# Minibinder mutations against a bacterial glyoxalase-family protein

The target was a bacterial glyoxalase/bleomycin resistance protein/dioxygenase.

Target sequence: MKISAVTIVTKRMVTAVRFYQQVGFELHRGGENARFSTFRVGDHHLNLRLADADEPAASSTLIIFAVDDVDETYRLLVERGLQPEFAPRDAVWGERYFHIRDPDGHPISFAEPLQ

Starting binder: MKIQSMVSLEYDDELEQYTVTIYQADGRVATTTIPATPEEQRKIDENPADFLQEAAAAIRRALAQ

Here is the predicted structure of the unmutated complex.
Amino acid sequence: MKISAVTIVTKRMVTAVRFYQQVGFELHRGGENARFSTFRVGDHHLNLRLADADEPAASSTLIIFAVDDVDETYRLLVERGLQPEFAPRDAVWGERYFHIRDPDGHPISFAEPLQ
Amino acid sequence: MKIQSMVSLEYDDELEQYTVTIYQADGRVATTTIPATPEEQRKIDENPADFLQEAAAAIRRALAQ
């Protein structure tokens, strides 16, 4: 089986799994006590890998989810108790977007094309 | 919420380059690695999330053409 998926490194699998479930992604494999977890994200996959003890502290990773309605997405995440960094705004590159950070501080963007 | 596509952008400070992976709705996946200019390295240091978002959007537009 070939898995083409985004993999995020987490230092705490419990909080990471709960965060991505709260965003609305379906846990497919693994879970809070696993070293590797997989979420279904539409027709794609998002993986979480528990960091090794000696793994470097940071990578500069941004994940962007293109969504059908970024304002509705923002409202739902706030209703669920998540704290986006800002409300959706228009970007000069032609998208409406907002950011949120996962429990490890990884920036995650939700975006919708302006046209 | 319906996810239509995903883009991951990762900067490797040691190699001074970034990797973009685009997960399209039809299941296609494309990955490329781009060297970062000194100007891009400065921008990443100052505001990594906004820089990476702008770079990813530019790459998405180029691939749609």

All structures and binding outcomes here were predicted by computation, not measured.

## Serine 8 to valine, arginine 61 to lysine

According to the prediction, these mutations left the binder about as good at holding the target as the starting design, which remained the reference. In the binder's first strand, Val8 kept serine's contact with target Val6 and added target Ile63. In its second helix, Lys61 lost arginine's packing and hydrogen bond with target Trp93. Gain and loss may have cancelled.

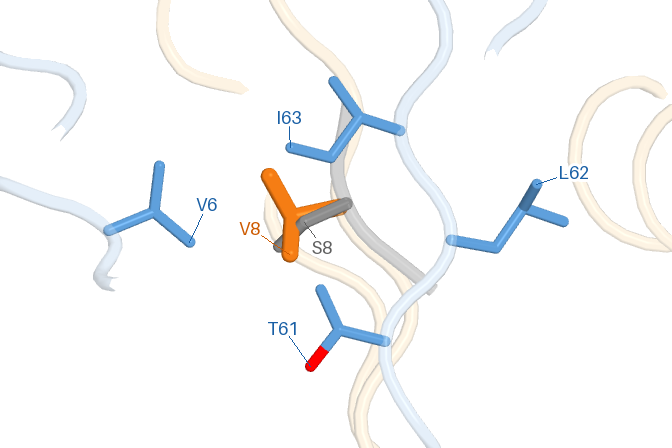
Serine 8 to valine near target Val6 and Ile63, with the old side chain gray, the new one orange and target residues blue. Only one of the repeated predictions is pictured each time, with dashes for its possible hydrogen bonds; a bond that most other predictions lack is treated as absent in the text.

## Alanine 57 to leucine

With this mutation, the binder was expected to bind about as strongly as the reference. Alanine, in the second helix, already touched target Trp93, and leucine also reached target Glu95. Nonpolar bulk beside a charged residue probably offered little, and alanine stayed.

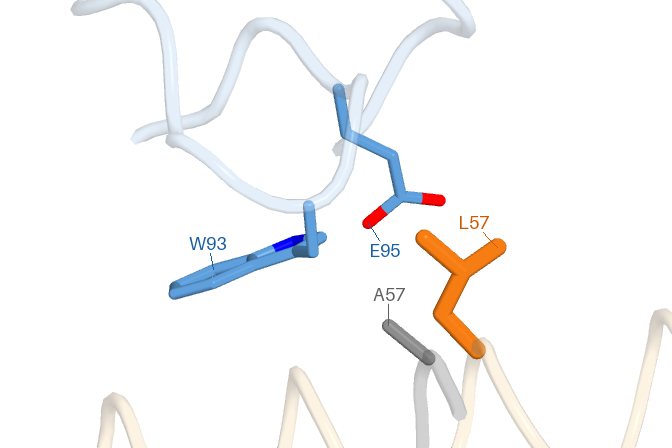
Alanine 57 to leucine, with target Trp93 and Glu95.

## Methionine 6 to valine, alanine 49 to arginine

Predicted affinity was roughly maintained, and neither mutation was kept. The shorter first-strand valine still touched target Phe65 but lost methionine's reach to target Val6 and His44. In the second helix, where alanine had only grazed the target, Arg49 formed a salt bridge to target Glu85 and hydrogen bonds around target His99. Lost packing and repulsion from target Arg101 may have offset those gains.

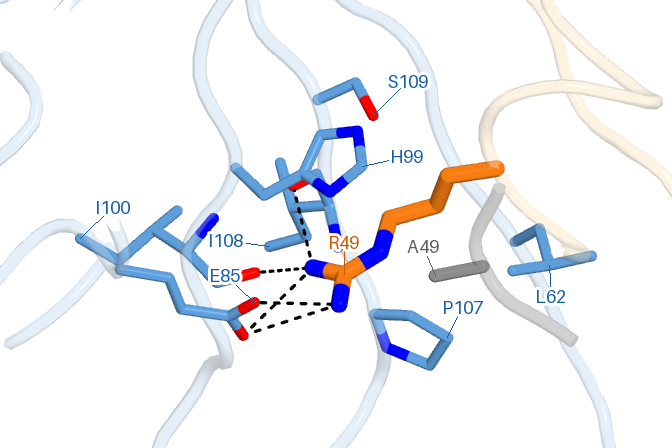
Alanine 49 to arginine, with target Glu85, His99, Pro107 and Ile108.

## Glutamate 54 to tryptophan

Carrying this mutation, the binder was predicted to attach more firmly, and it became the reference. Glutamate, in the second helix, had rested against target Trp93, whereas tryptophan found no lasting partner. The binder shifted, bringing its Val7 against target Ile64 and its Pro48 against target His99, so the benefit may have been indirect.

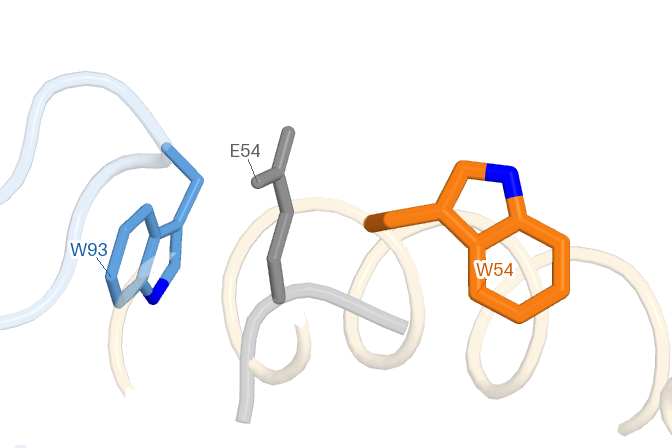
Glutamate 54 to tryptophan, with target Trp93.

## Methionine 1 to asparagine, glycine 27 to aspartate, glutamine 41 to leucine

With these mutations in place, modelled binding was weaker than for the reference. The binder's terminal Met1 had nestled among target Val23, Phe25, Val67, Thr73 and Phe110, while asparagine offered only a hydrogen bond to that threonine. Third-strand Asp27 met target Lys2, first-helix Leu41 made no stable contact, and the binder shifted. Vacating a largely hydrophobic pocket was a plausible cause, though it was not tested alone.

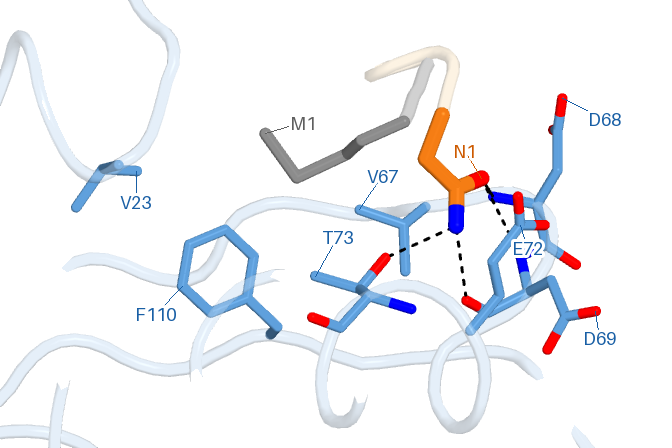
Methionine 1 to asparagine, with target Val23, Val67, Thr73 and Phe110.

## Leucine 9 to alanine, glutamate 10 to aspartate, tryptophan 54 to glutamate

The prediction made this mutant better at holding the target, and all three mutations were carried forward. In the first strand, Ala9 gave up leucine's packing against target Leu62 and Ile64 but preserved the backbone hydrogen bond to the former. Neighboring Asp10 hydrogen-bonded to target Thr61, which glutamate had only brushed. Binder position 54 had no consistent contact before or after reverting. The individual contributions could not be separated.

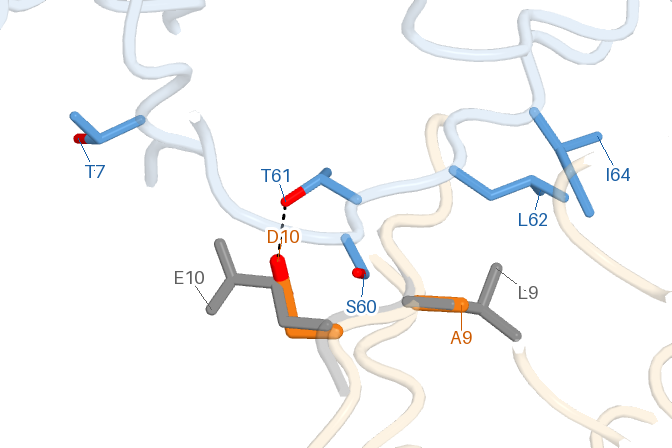
Leucine 9 to alanine and glutamate 10 to aspartate, with target Thr61, Leu62 and Ile64.

## Glutamine 4 to glutamate

After this mutation, the binder was expected to bind more strongly, and it became the reference. Both versions of this first-strand residue paired with the backbone of target Ala66 and lay against target Ala66 and Val67. The mutation added a negative charge, but the contacts did not explain the gain.

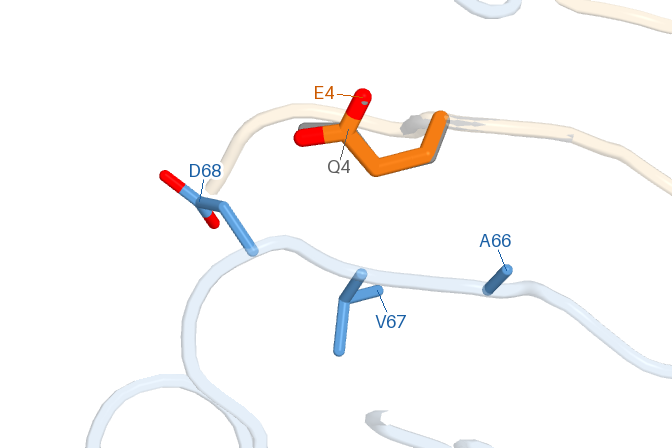
Glutamine 4 to glutamate, with target Ala66, Val67 and Asp68.

## Aspartate 10 to proline, tyrosine 23 to methionine, phenylalanine 51 to tyrosine

Computed affinity fell sharply relative to the reference. Binder Pro10 lost the hydrogen bond to target Thr61, and proline, lacking a backbone NH, generally suits strands poorly. Second-strand Met23 retained tyrosine's packing but lost hydrogen bonds to target Ala5 and His44. Second-helix Tyr51 lost phenylalanine's contact with target Leu62. Any of these could have contributed.

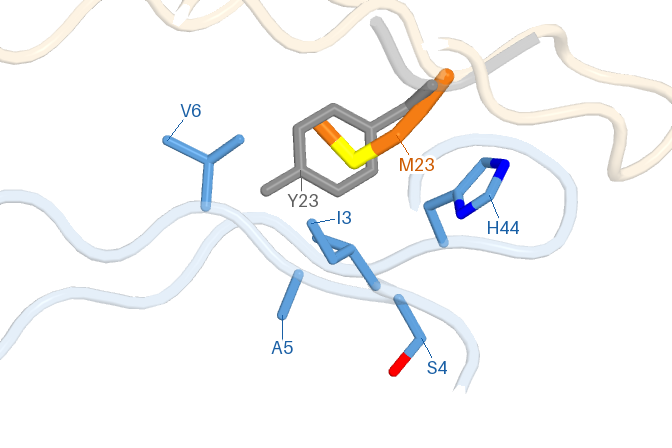
Tyrosine 23 to methionine, with target Ser4, Ala5, Val6 and His44.

## Valine 7 to isoleucine

Carrying isoleucine here, the binder was predicted to attach far less firmly. Like valine, this first-strand residue packed against target Ile64 and paired with its backbone. Elsewhere, binder Ala56 lost touch with target Trp93, but the contacts gave no clear reason for so large a drop.

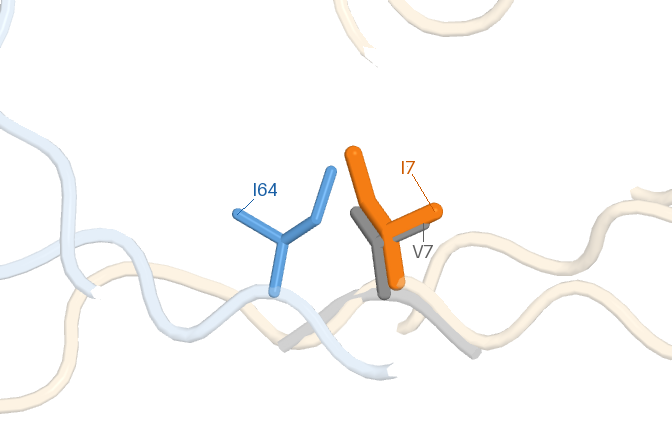
Valine 7 to isoleucine, with target Ile64.

## Alanine 9 to arginine

With arginine in place, predicted binding was weaker than for the reference. The residue's backbone partner changed from target Leu62 to target Ser60, and the binder docked differently. Leucine and alanine had both supported the original pairing, suggesting that the long, charged side chain disturbed the alignment of the strands.

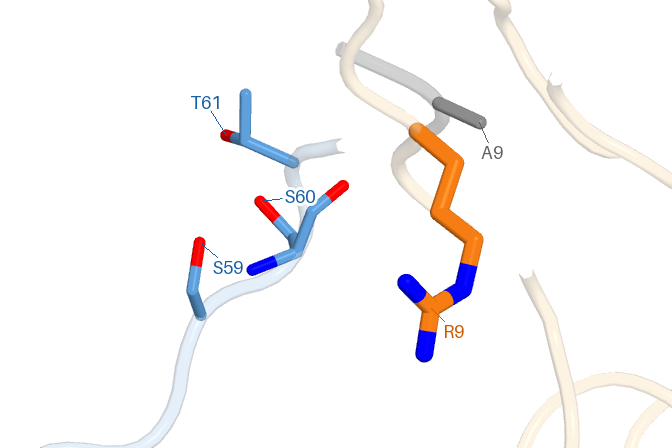
Alanine 9 to arginine near target Ser59, Ser60 and Thr61, with the old binder overlaid on the new pose.

## Glutamine 53 to phenylalanine

According to the prediction, this mutation made the binder worse at holding the target. The new ring in the second helix kept glutamine's contact with target Trp93 and added target Glu95. However, the binder shifted, and its Leu52 left target Trp93 and His99 for target Leu62. A ring unable to hydrogen-bond may have suited this partly polar surface poorly.

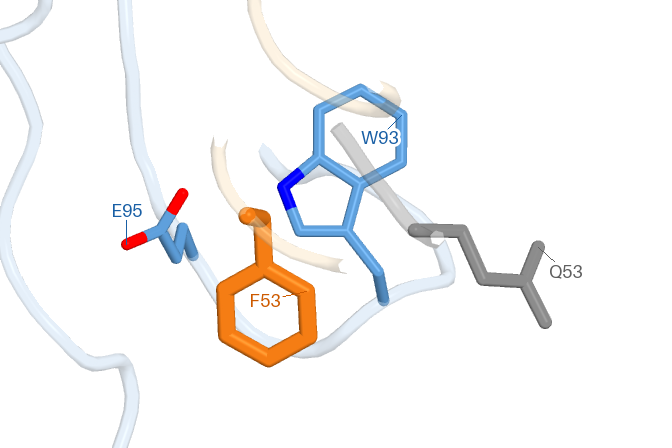
Glutamine 53 to phenylalanine near target Trp93 and Glu95, with the old binder overlaid on the new pose.

## Methionine 1 to tryptophan, valine 7 to isoleucine

This mutant was expected to bind more strongly, and it became the reference. Binder Trp1 kept methionine's contacts with target Phe25, Val67 and Thr73 and extended to target Leu76 and Phe110. Binder Ile7 made the same contacts as valine, while the binder as a whole shifted. Because isoleucine alone had fared badly against the same reference, the gain pointed to tryptophan, probably through fuller packing of the hydrophobic pocket.

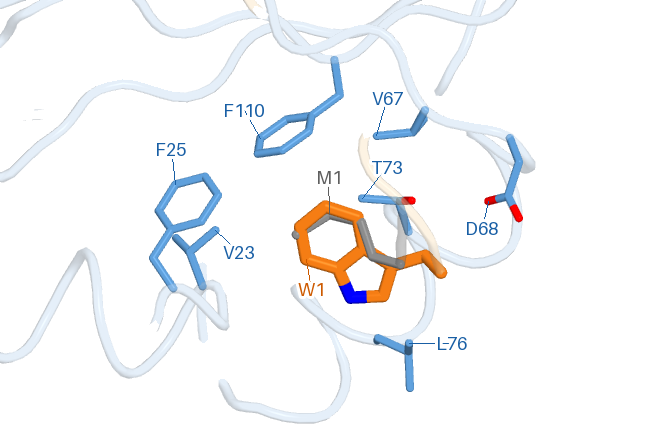
Methionine 1 to tryptophan, with target Phe25, Val67, Thr73, Leu76 and Phe110.

## Tryptophan 1 to methionine, serine 8 to valine

Predicted affinity decreased greatly from that of the reference. Binder Met1 still occupied the pocket but no longer reached target Leu76, while binder Val8 gained packing against target Val6. The result fitted a preference for tryptophan, although valine's share was not isolated.

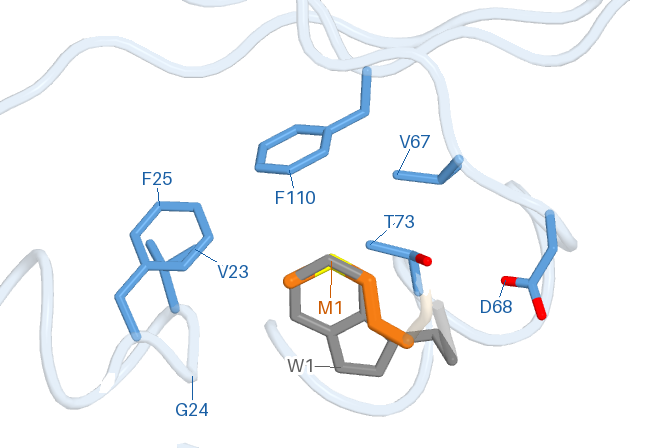
Tryptophan 1 to methionine, with target Val23, Phe25, Val67 and Phe110.

## Tryptophan 1 to methionine, glutamine 24 to threonine

Carrying this pair, the binder was modelled as attaching much less firmly. Methionine again touched target Val23 and missed target Leu76. In the second strand, Thr24 preserved the hydrogen bond from its backbone to target His44. This mutant could not show which mutation mattered more.

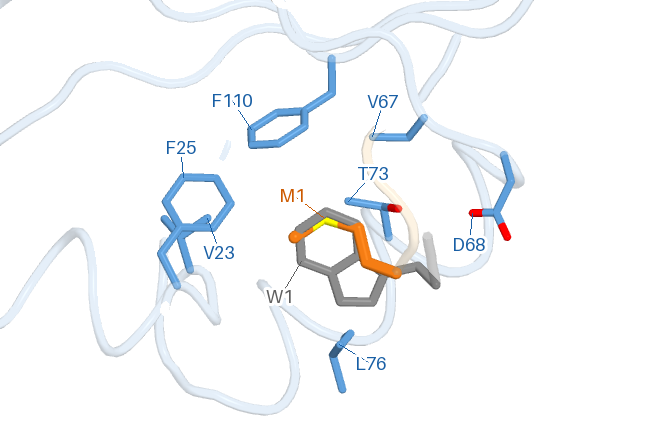
Tryptophan 1 to methionine, with target Val23, Phe25, Leu76 and Phe110.

## Glutamine 24 to threonine

With only this mutation in place, computed binding was far weaker than for the reference. The bond to target His44 survived, so local contacts did not explain the drop. Farther away, binder Gln53 lost hydrogen bonds to target His99 and Ser109, and binder Glu4 approached the like-charged target Asp68, suggesting an indirect effect.

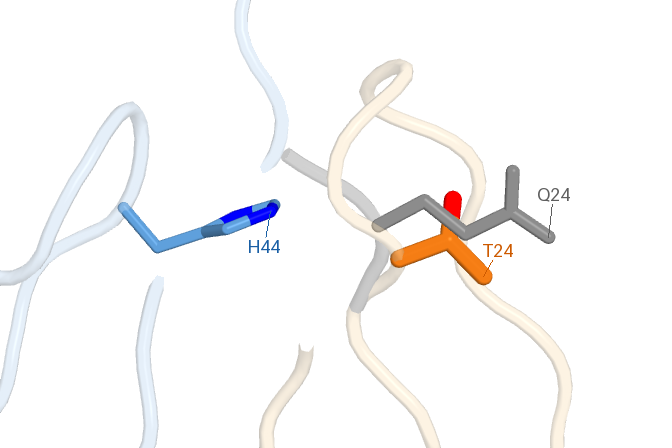
Glutamine 24 to threonine, with target His44.

## Proline 48 to arginine

The prediction made this mutant far worse at holding the target. Neither residue contacted the target consistently. Proline may have helped position the binder's second helix, whose contacts rearranged: its Ala57 left target Trp93, and its Arg60 traded target Pro113 for a salt bridge with target Glu95.

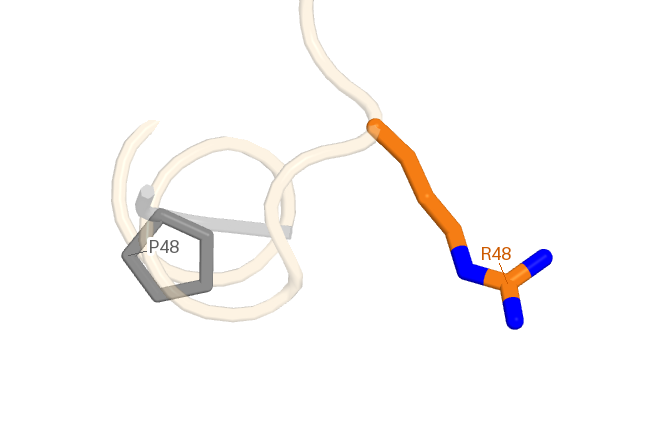
Proline 48 to arginine, with the old binder overlaid on the new pose and no target residue close enough to draw.

## The final design

The best design was the mutant that introduced methionine 1 to tryptophan and valine 7 to isoleucine. It also carried glutamine 4 to glutamate, leucine 9 to alanine and glutamate 10 to aspartate. Its predicted binding was far better than the starting binder's, and its interface was modelled with confidence.

Final binder: WKIESMISADYDDELEQYTVTIYQADGRVATTTIPATPEEQRKIDENPADFLQEAAAAIRRALAQ

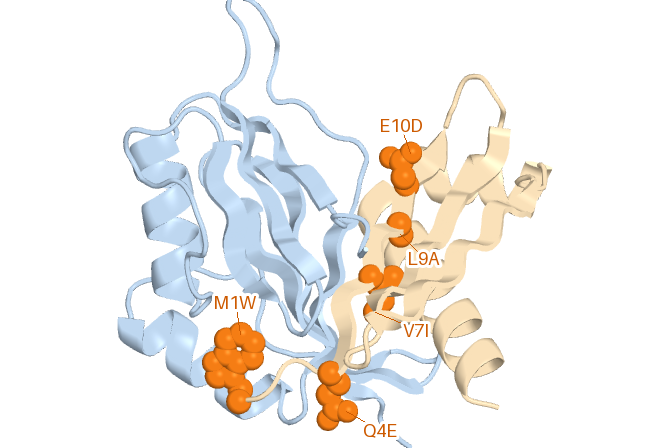
The final complex, with the target pale blue, the binder pale orange and side chains that differ from the start as orange spheres.

## What the predictions favored

The predictions favored a binder whose residues 2 to 9 paired, backbone to backbone, with target Asp68, Ala66, Ile64 and Leu62. Hydrophobic side chains anchored that stretch: a large aromatic at position 1 reached target Phe25, Leu76 and Phe110, while binder Ile3 and Met6 covered target Val41 and Phe65. Glutamate was preferred at position 4. A small residue at 9 and a short hydrogen-bonding one at 10 were supported only as part of a combination.

On the binder's second strand, Tyr23 and Gln24 met the region around target His44. Its second helix lay across target Trp93, with alanine sufficient at position 57 and polar Gln53 bonding to target Glu95, His99 and Ser109.

The predictions disfavored arginine at binder positions 9 and 48, threonine at 24, phenylalanine at 53, and isoleucine at 7 without Trp1. Asparagine at 1 and proline at 10 were also suspect, though each was tried only alongside other mutations.